The starting design is a nanobody (VHH) that sits against a DUF5666 domain-containing protein from an Acidobacteriota bacterium, touching it with all three CDR loops and part of the framework. No binder here has been made or tested, and both the structures and the binding effects are predictions.

Target sequence: MMKKMFALLSMTLLTAGLSFAGEWTGFVSDAKCAKNAAGHAGCAKKCIEGGQAAVLVDEAGKVYQIANQDKVKALAGEKVKVTGSEADGKITVQSAEKVG

Starting binder: EVQLLESGGGLVQPGGSLRLSCAASGRTSSIFAMAWFRQAPGKERELVSEILFGGYTNYADSVKGRFTISRDNSKNTLYLQMNSLKPEDTAVYYCNAKLGVANPDLEYWGQGTLVTVSS

Residues are numbered sequentially along each chain, not by an antibody scheme. In the binder's CDR2, F53 lies against target G26, F27, D58, E59 and K79, while G54 and Y56 hydrogen-bond to the backbone of target G61. Binder L47, E50, L52 and N58 line the target's K35 to A38 stretch, where a helix runs into a loop. In CDR1, F32 rests on target F27 and A37, and S29 makes a backbone hydrogen bond to target K79. CDR3 reaches target G77 through V101.

Each trial alters the template, meaning the best design so far, and is compared with it.

Which bin does N58D belong in: stronger binder, weaker binder or no change? Weaker binder, by prediction. The binder's N58, in CDR2, hydrogen-bonds to the backbone of target K35, but with aspartate the complex has no reliable pose. Aspartate adds a negative charge and loses the amide's ability to donate a hydrogen bond, and either could be responsible.

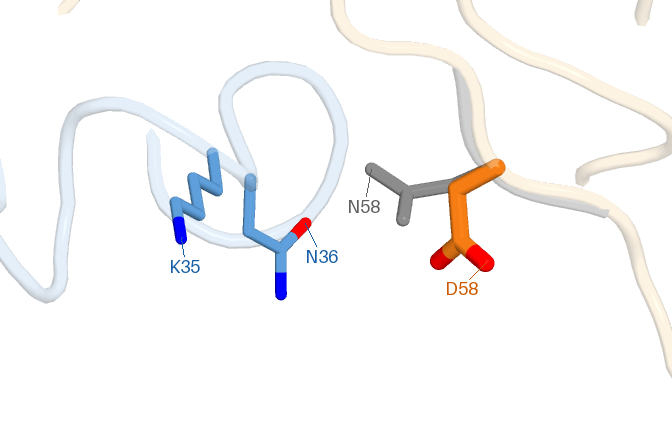
N58D laid onto the template's pose near target K35 and N36, with the old side chain gray, the new one orange and target residues blue. Only one of the repeated predictions is pictured each time, with dashes for its possible hydrogen bonds; the text goes by what most predictions agree on, which may be fewer bonds.

How does V101L look for binding? Unremarkable, with predicted binding about the same. Valine in CDR3 touches target G77 and pairs with its backbone. Leucine instead meets target C33 and A44 and pairs with the G42 backbone, while binder Y56 loses its hydrogen bond to target G61. The exchange seems to break even, and the template keeps valine.

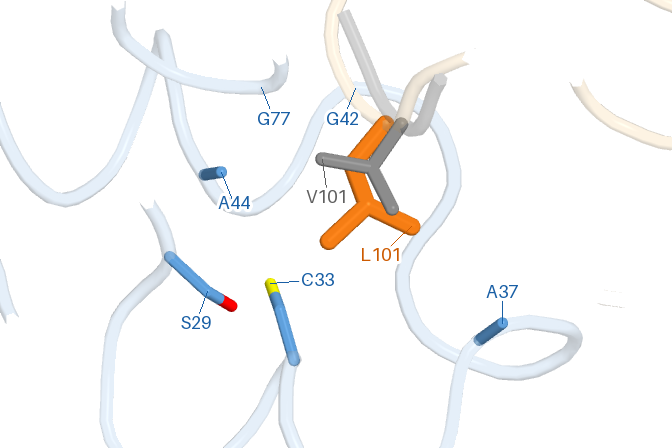
V101L with target S29, C33, A37, G42, A44 and G77.

Does A33Y make the binder–target association less stable? Yes, it is predicted to become less stable. The binder's A33, in CDR1, only grazes target A37, and the tyrosine variant cannot be placed with confidence. There may be too little room for a ring beside this target loop.

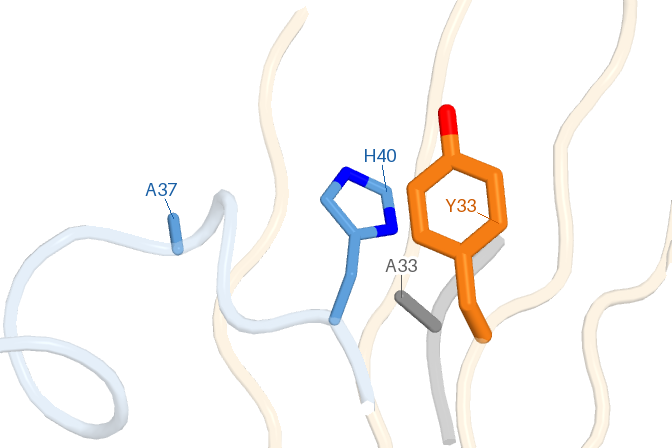
A33Y with target A37 and H40.

How does the F53T variant stack up against the template on binding? Behind it, in the prediction. Binder F53 spreads across target G26, F27, D58, E59 and K79, whereas threonine yields no dependable pose. Glycine has no side chain to shield the strand, so a flat ring can lie close to it. A short, branched side chain probably cannot cover that surface.

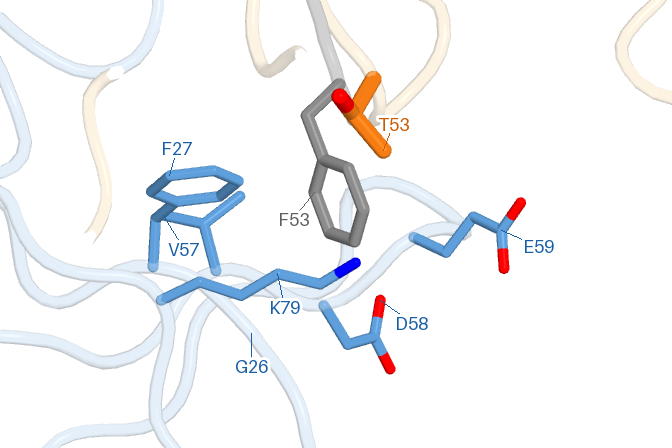
F53T laid onto the template's pose, with target G26, F27, V57, D58, E59 and K79.

Relative to the template, is F53Y+K98A a tighter or a looser binder? Tighter, as modelled, and it becomes the template. Binder Y53 keeps the phenylalanine's contacts. In CDR3, K98 only brushes target A37, and its replacement has no lasting contact. Binder F32 also gains target A34. Removing a long, charged side chain from beside the interface might help, but this trial cannot divide the credit between the substitutions.

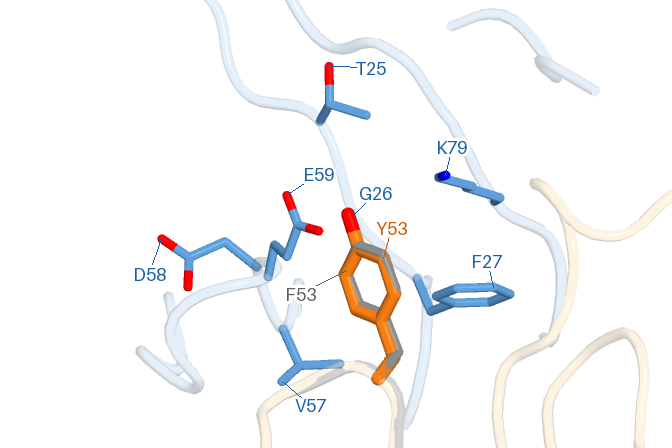
F53Y with target T25, G26, F27, V57, D58, E59 and K79.

Where does Y53T go: stronger binder, weaker binder or no change? A much weaker binder is predicted. The binder's tyrosine covers the patch around target G26 and F27, and threonine again leaves the docking uncertain. Both residues carry a hydroxyl, which suggests that the ring is what this patch needs.

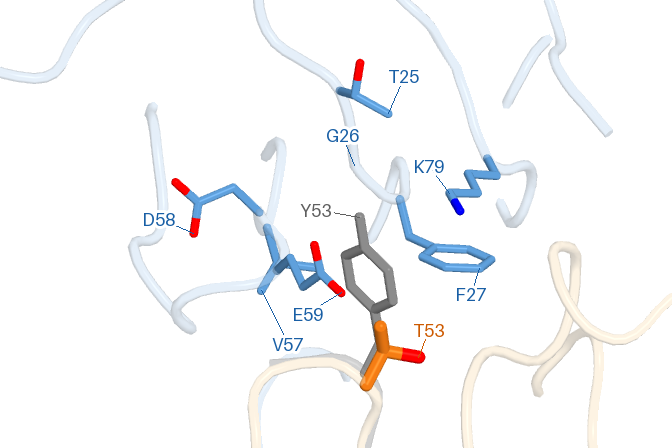
Y53T laid onto the template's pose, with target T25, G26, F27, V57, D58, E59 and K79.

How does S30L look for binding? Promising: predicted binding improves, and the substitution joins the template. The CDR1 serine only skims target F27, K79, V99 and G100, while leucine settles against K79. Lysine has a long hydrocarbon stem beneath its charged tip, which plausibly makes a good partner for a nonpolar side chain.

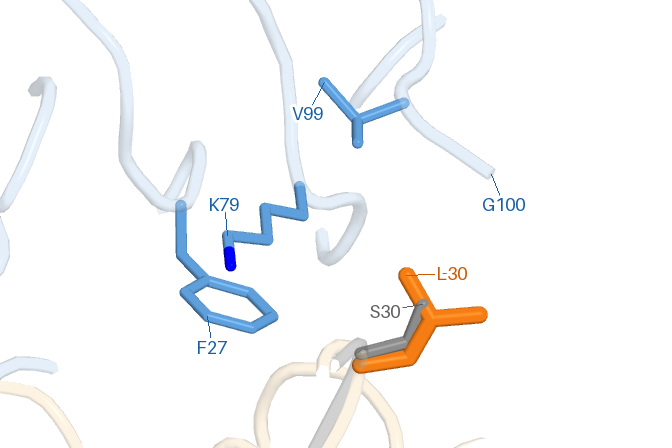
S30L with target F27, K79, V99 and G100.

Does E50Y make the association less stable? Yes, far less stable in the prediction. The binder's CDR2 glutamate now touches target A37 and A38 and hydrogen-bonds to their backbone. Tyrosine bonds to the target K35 backbone instead and lies against K35 and A38. Meanwhile binder L52 loses target N36, and binder Y56 lets go of target G61. A carboxylate suits the exposed backbone NH groups of a loop, and the bulky ring appears to give up that fit while disturbing its neighbors.

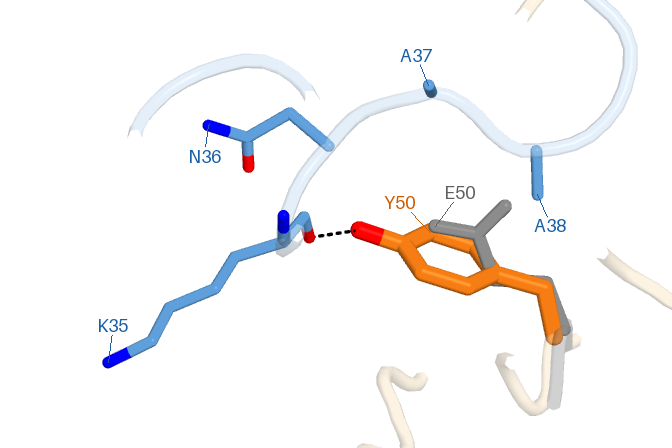
E50Y with target K35, N36, A37 and A38.

How does the E107Q variant stack up against the template? Ahead of it on predicted binding, so glutamine is carried forward. Neither side chain at this CDR3 position holds a steady contact with the target, so the contacts do not explain the gain. Removing a negative charge could act indirectly, perhaps on the shape of the loop.

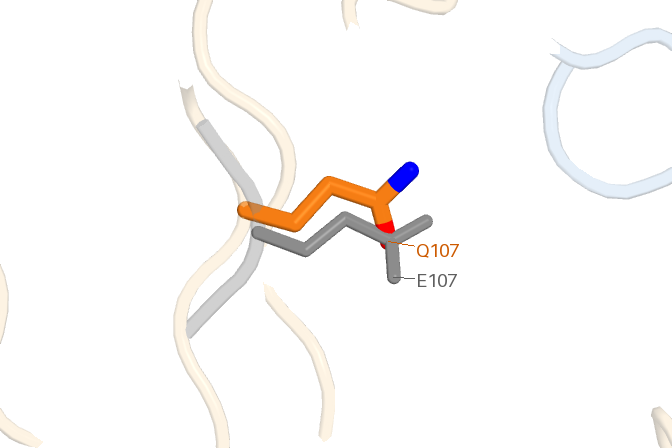
E107Q, with no target residue near enough to be drawn.

Is the N58H variant a tighter or a looser binder than the template? Looser, by prediction. Histidine preserves the binder's hydrogen bond to the target K35 backbone and adds contact with target N36, so the contacts offer no clear reason. Since aspartate also falls short, the site may prefer asparagine's combination of small size and a neutral amide.

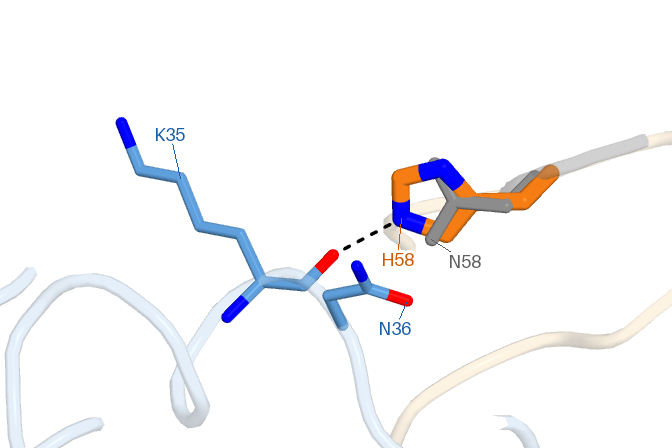
N58H with target K35 and N36.

Which bin takes L52P: stronger binder, weaker binder or no change? Weaker binder, by a large predicted margin. The binder's CDR2 leucine lies along target K35, N36 and A37, and no convincing pose emerges with proline. Proline has less reach and constrains the backbone, so it may both remove packing and distort the loop that carries Y53.

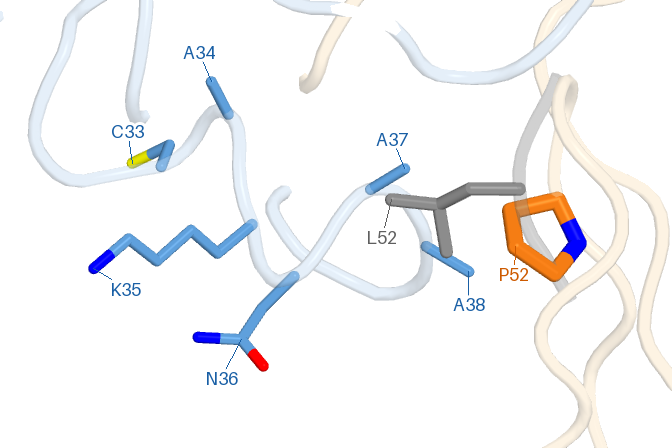
L52P with target C33, A34, K35, N36, A37 and A38.

How does A102Y look for binding? Promising, with better binding predicted, and it enters the template. The CDR3 alanine touches target A41, G42 and C43 and pairs with the G42 backbone. Tyrosine reaches across target S29, C33, C43, A44, A76 and G77 and hydrogen-bonds to target D30, including its backbone. A ring with a polar tip seems well matched to these small residues with an aspartate alongside.

The surrounding interface shifts too. Binder A98 and Q107 gain target H40, while binder F32 loses target A34 and A37, and binder E50 stops packing against target A38.

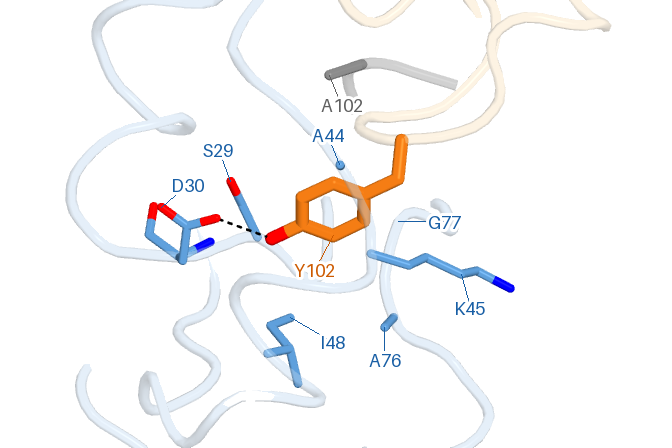
A102Y with target S29, D30, A44, K45, I48, A76 and G77.

Does S29Q+Y102W make the association less stable? Yes, much less stable as computed. Binder position 29 keeps its backbone hydrogen bond to target K79. Tryptophan, however, moves to target H40, A41, G42 and C43, leaving most of the tyrosine's site and its bonds to target D30. Binder L47 and Q107 lose target G39 and H40 respectively, though binder E50 and V101 gain target A38 and A44. The displaced ring is the likelier cause, but neither substitution is tried alone.

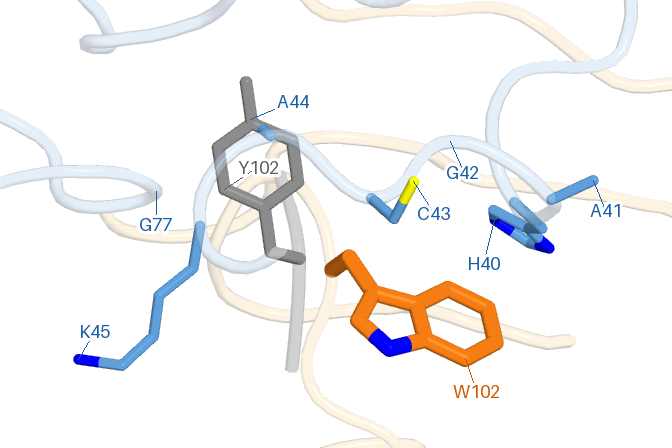
Y102W with target H40, A41, G42, C43, A44, K45 and G77.

How does the L52V variant stack up against the template? Far behind on predicted binding. Valine retains target A37 but no longer reaches K35 or N36. Binder L47 also loses target A38 and G39, and binder Y102 loses target S29, although binder V101 picks up target A44. Together with proline, this suggests that position 52 needs leucine's length as well as its nonpolar character.

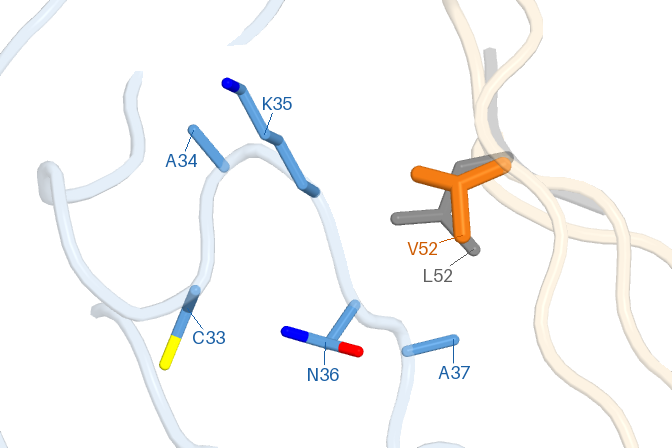
L52V with target C33, A34, K35, N36 and A37.

Relative to the template, is Y102N tighter or looser? Looser, in the model. Asparagine touches target A37 and C43 and bonds to the A37 backbone, giving up tyrosine's broad coverage and its bonds to target D30. Binder F32, E50 and V101 gain some packing, but binder L47 and E50 lose their links to target G39, and binder A98 loses target H40. Polarity alone apparently cannot replace a ring that fills the site and reaches D30.

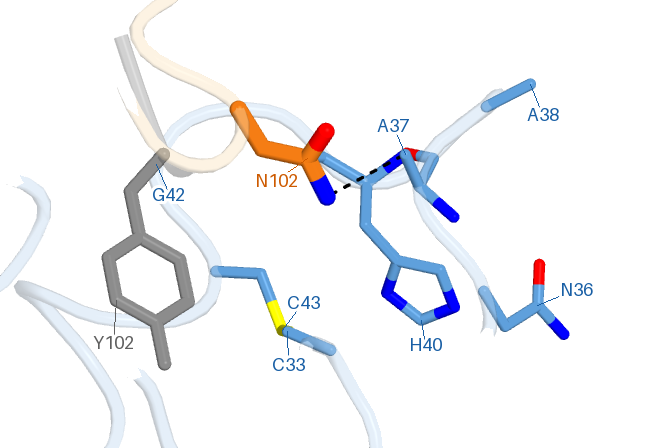
Y102N, with the template laid onto the variant's pose, near target C33, N36, A37, A38, H40, G42 and C43.

Does Y53D sort as a stronger binder, a weaker binder or no change? A far weaker binder is expected, and its position on the target is unresolved. Aspartate removes the binder's ring from target G26 and F27. It would also bring a negative charge near target D58 and E59, which may compound the loss despite the neighboring K79.

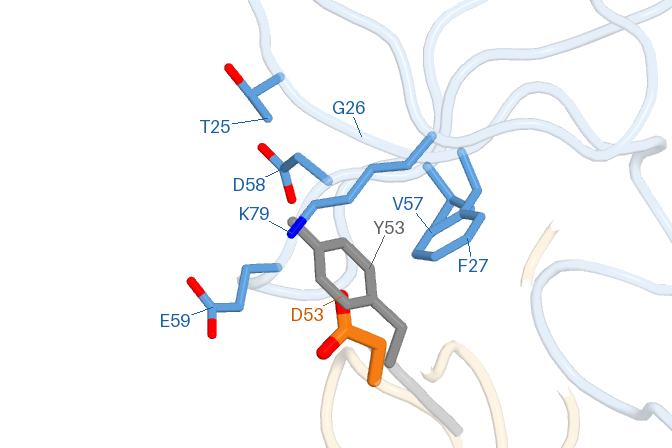
Y53D laid onto the template's pose, with target T25, G26, F27, V57, D58, E59 and K79.

How does Y53F look for binding? Unremarkable, with predicted binding essentially unchanged, so tyrosine stays. Phenylalanine covers the same target G26, F27, D58, E59 and K79, although binder Q107 loses target H40. The hydroxyl seems dispensable. That hints that K98A drove the earlier paired gain, though the template has changed since then.

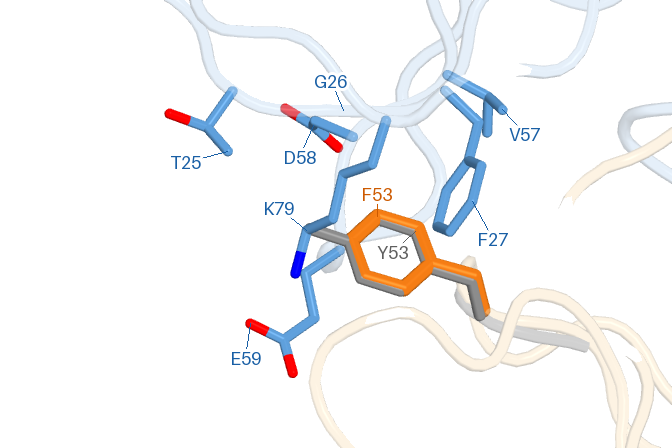
Y53F with target T25, G26, F27, V57, D58, E59 and K79.

Does Y53Q make the association less stable? Yes, it is predicted to be far less stable. Where the binder's tyrosine lies on the patch around target G26 and F27, glutamine gives no trustworthy pose. It is uncharged and longer than threonine or aspartate, so the missing aromatic face is the simplest explanation for all of them.

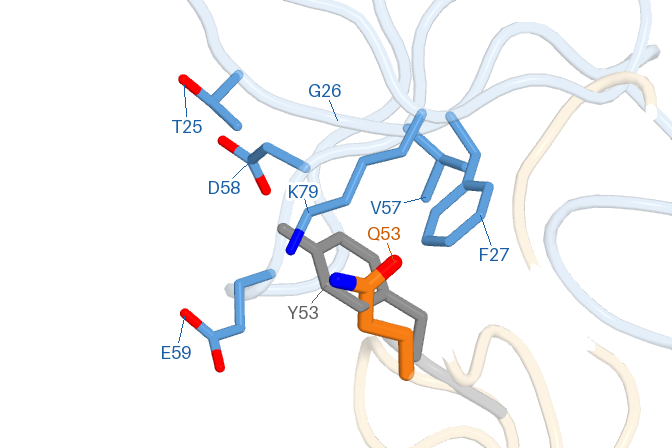
Y53Q laid onto the template's pose, with target T25, G26, F27, V57, D58, E59 and K79.

The best design overall carries S30L+F53Y+K98A+A102Y+E107Q. Its interface is modelled with confidence, and it is predicted to bind far better than the starting design.

Final binder: EVQLLESGGGLVQPGGSLRLSCAASGRTSLIFAMAWFRQAPGKERELVSEILYGGYTNYADSVKGRFTISRDNSKNTLYLQMNSLKPEDTAVYYCNAALGVYNPDLQYWGQGTLVTVSS

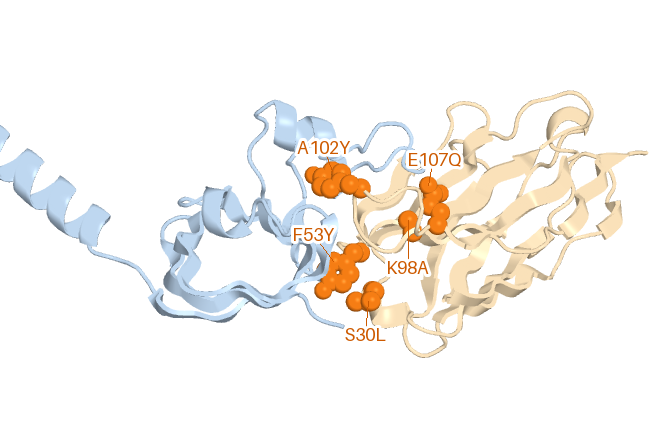
The whole final complex, with the target pale blue, the binder pale orange and the side chains that differ from the start as orange spheres.

The predictions favor aromatic rings at two binder positions. At 53, either phenylalanine or tyrosine suits the patch around target G26 and F27. At 102, tyrosine does best among the residues tried, covering small target side chains and hydrogen-bonding to target D30.

Along the target's K35 to G39 stretch, they favor binder E50 to accept backbone hydrogen bonds, L52 for nonpolar reach and N58 for a small, neutral amide. Binder L30 adds packing against target K79, and position 101 tolerates valine or leucine. The uncharged A98 and Q107 also belong to the favored design, though A98 is never tried alone and the benefit of Q107 is unexplained.

The binder changes to avoid, on these predictions, are nonaromatic polar residues at 53, shorter side chains at 52, tyrosine at 33 or 50, aspartate or histidine at 58, and replacements at 102 that give up the link to target D30.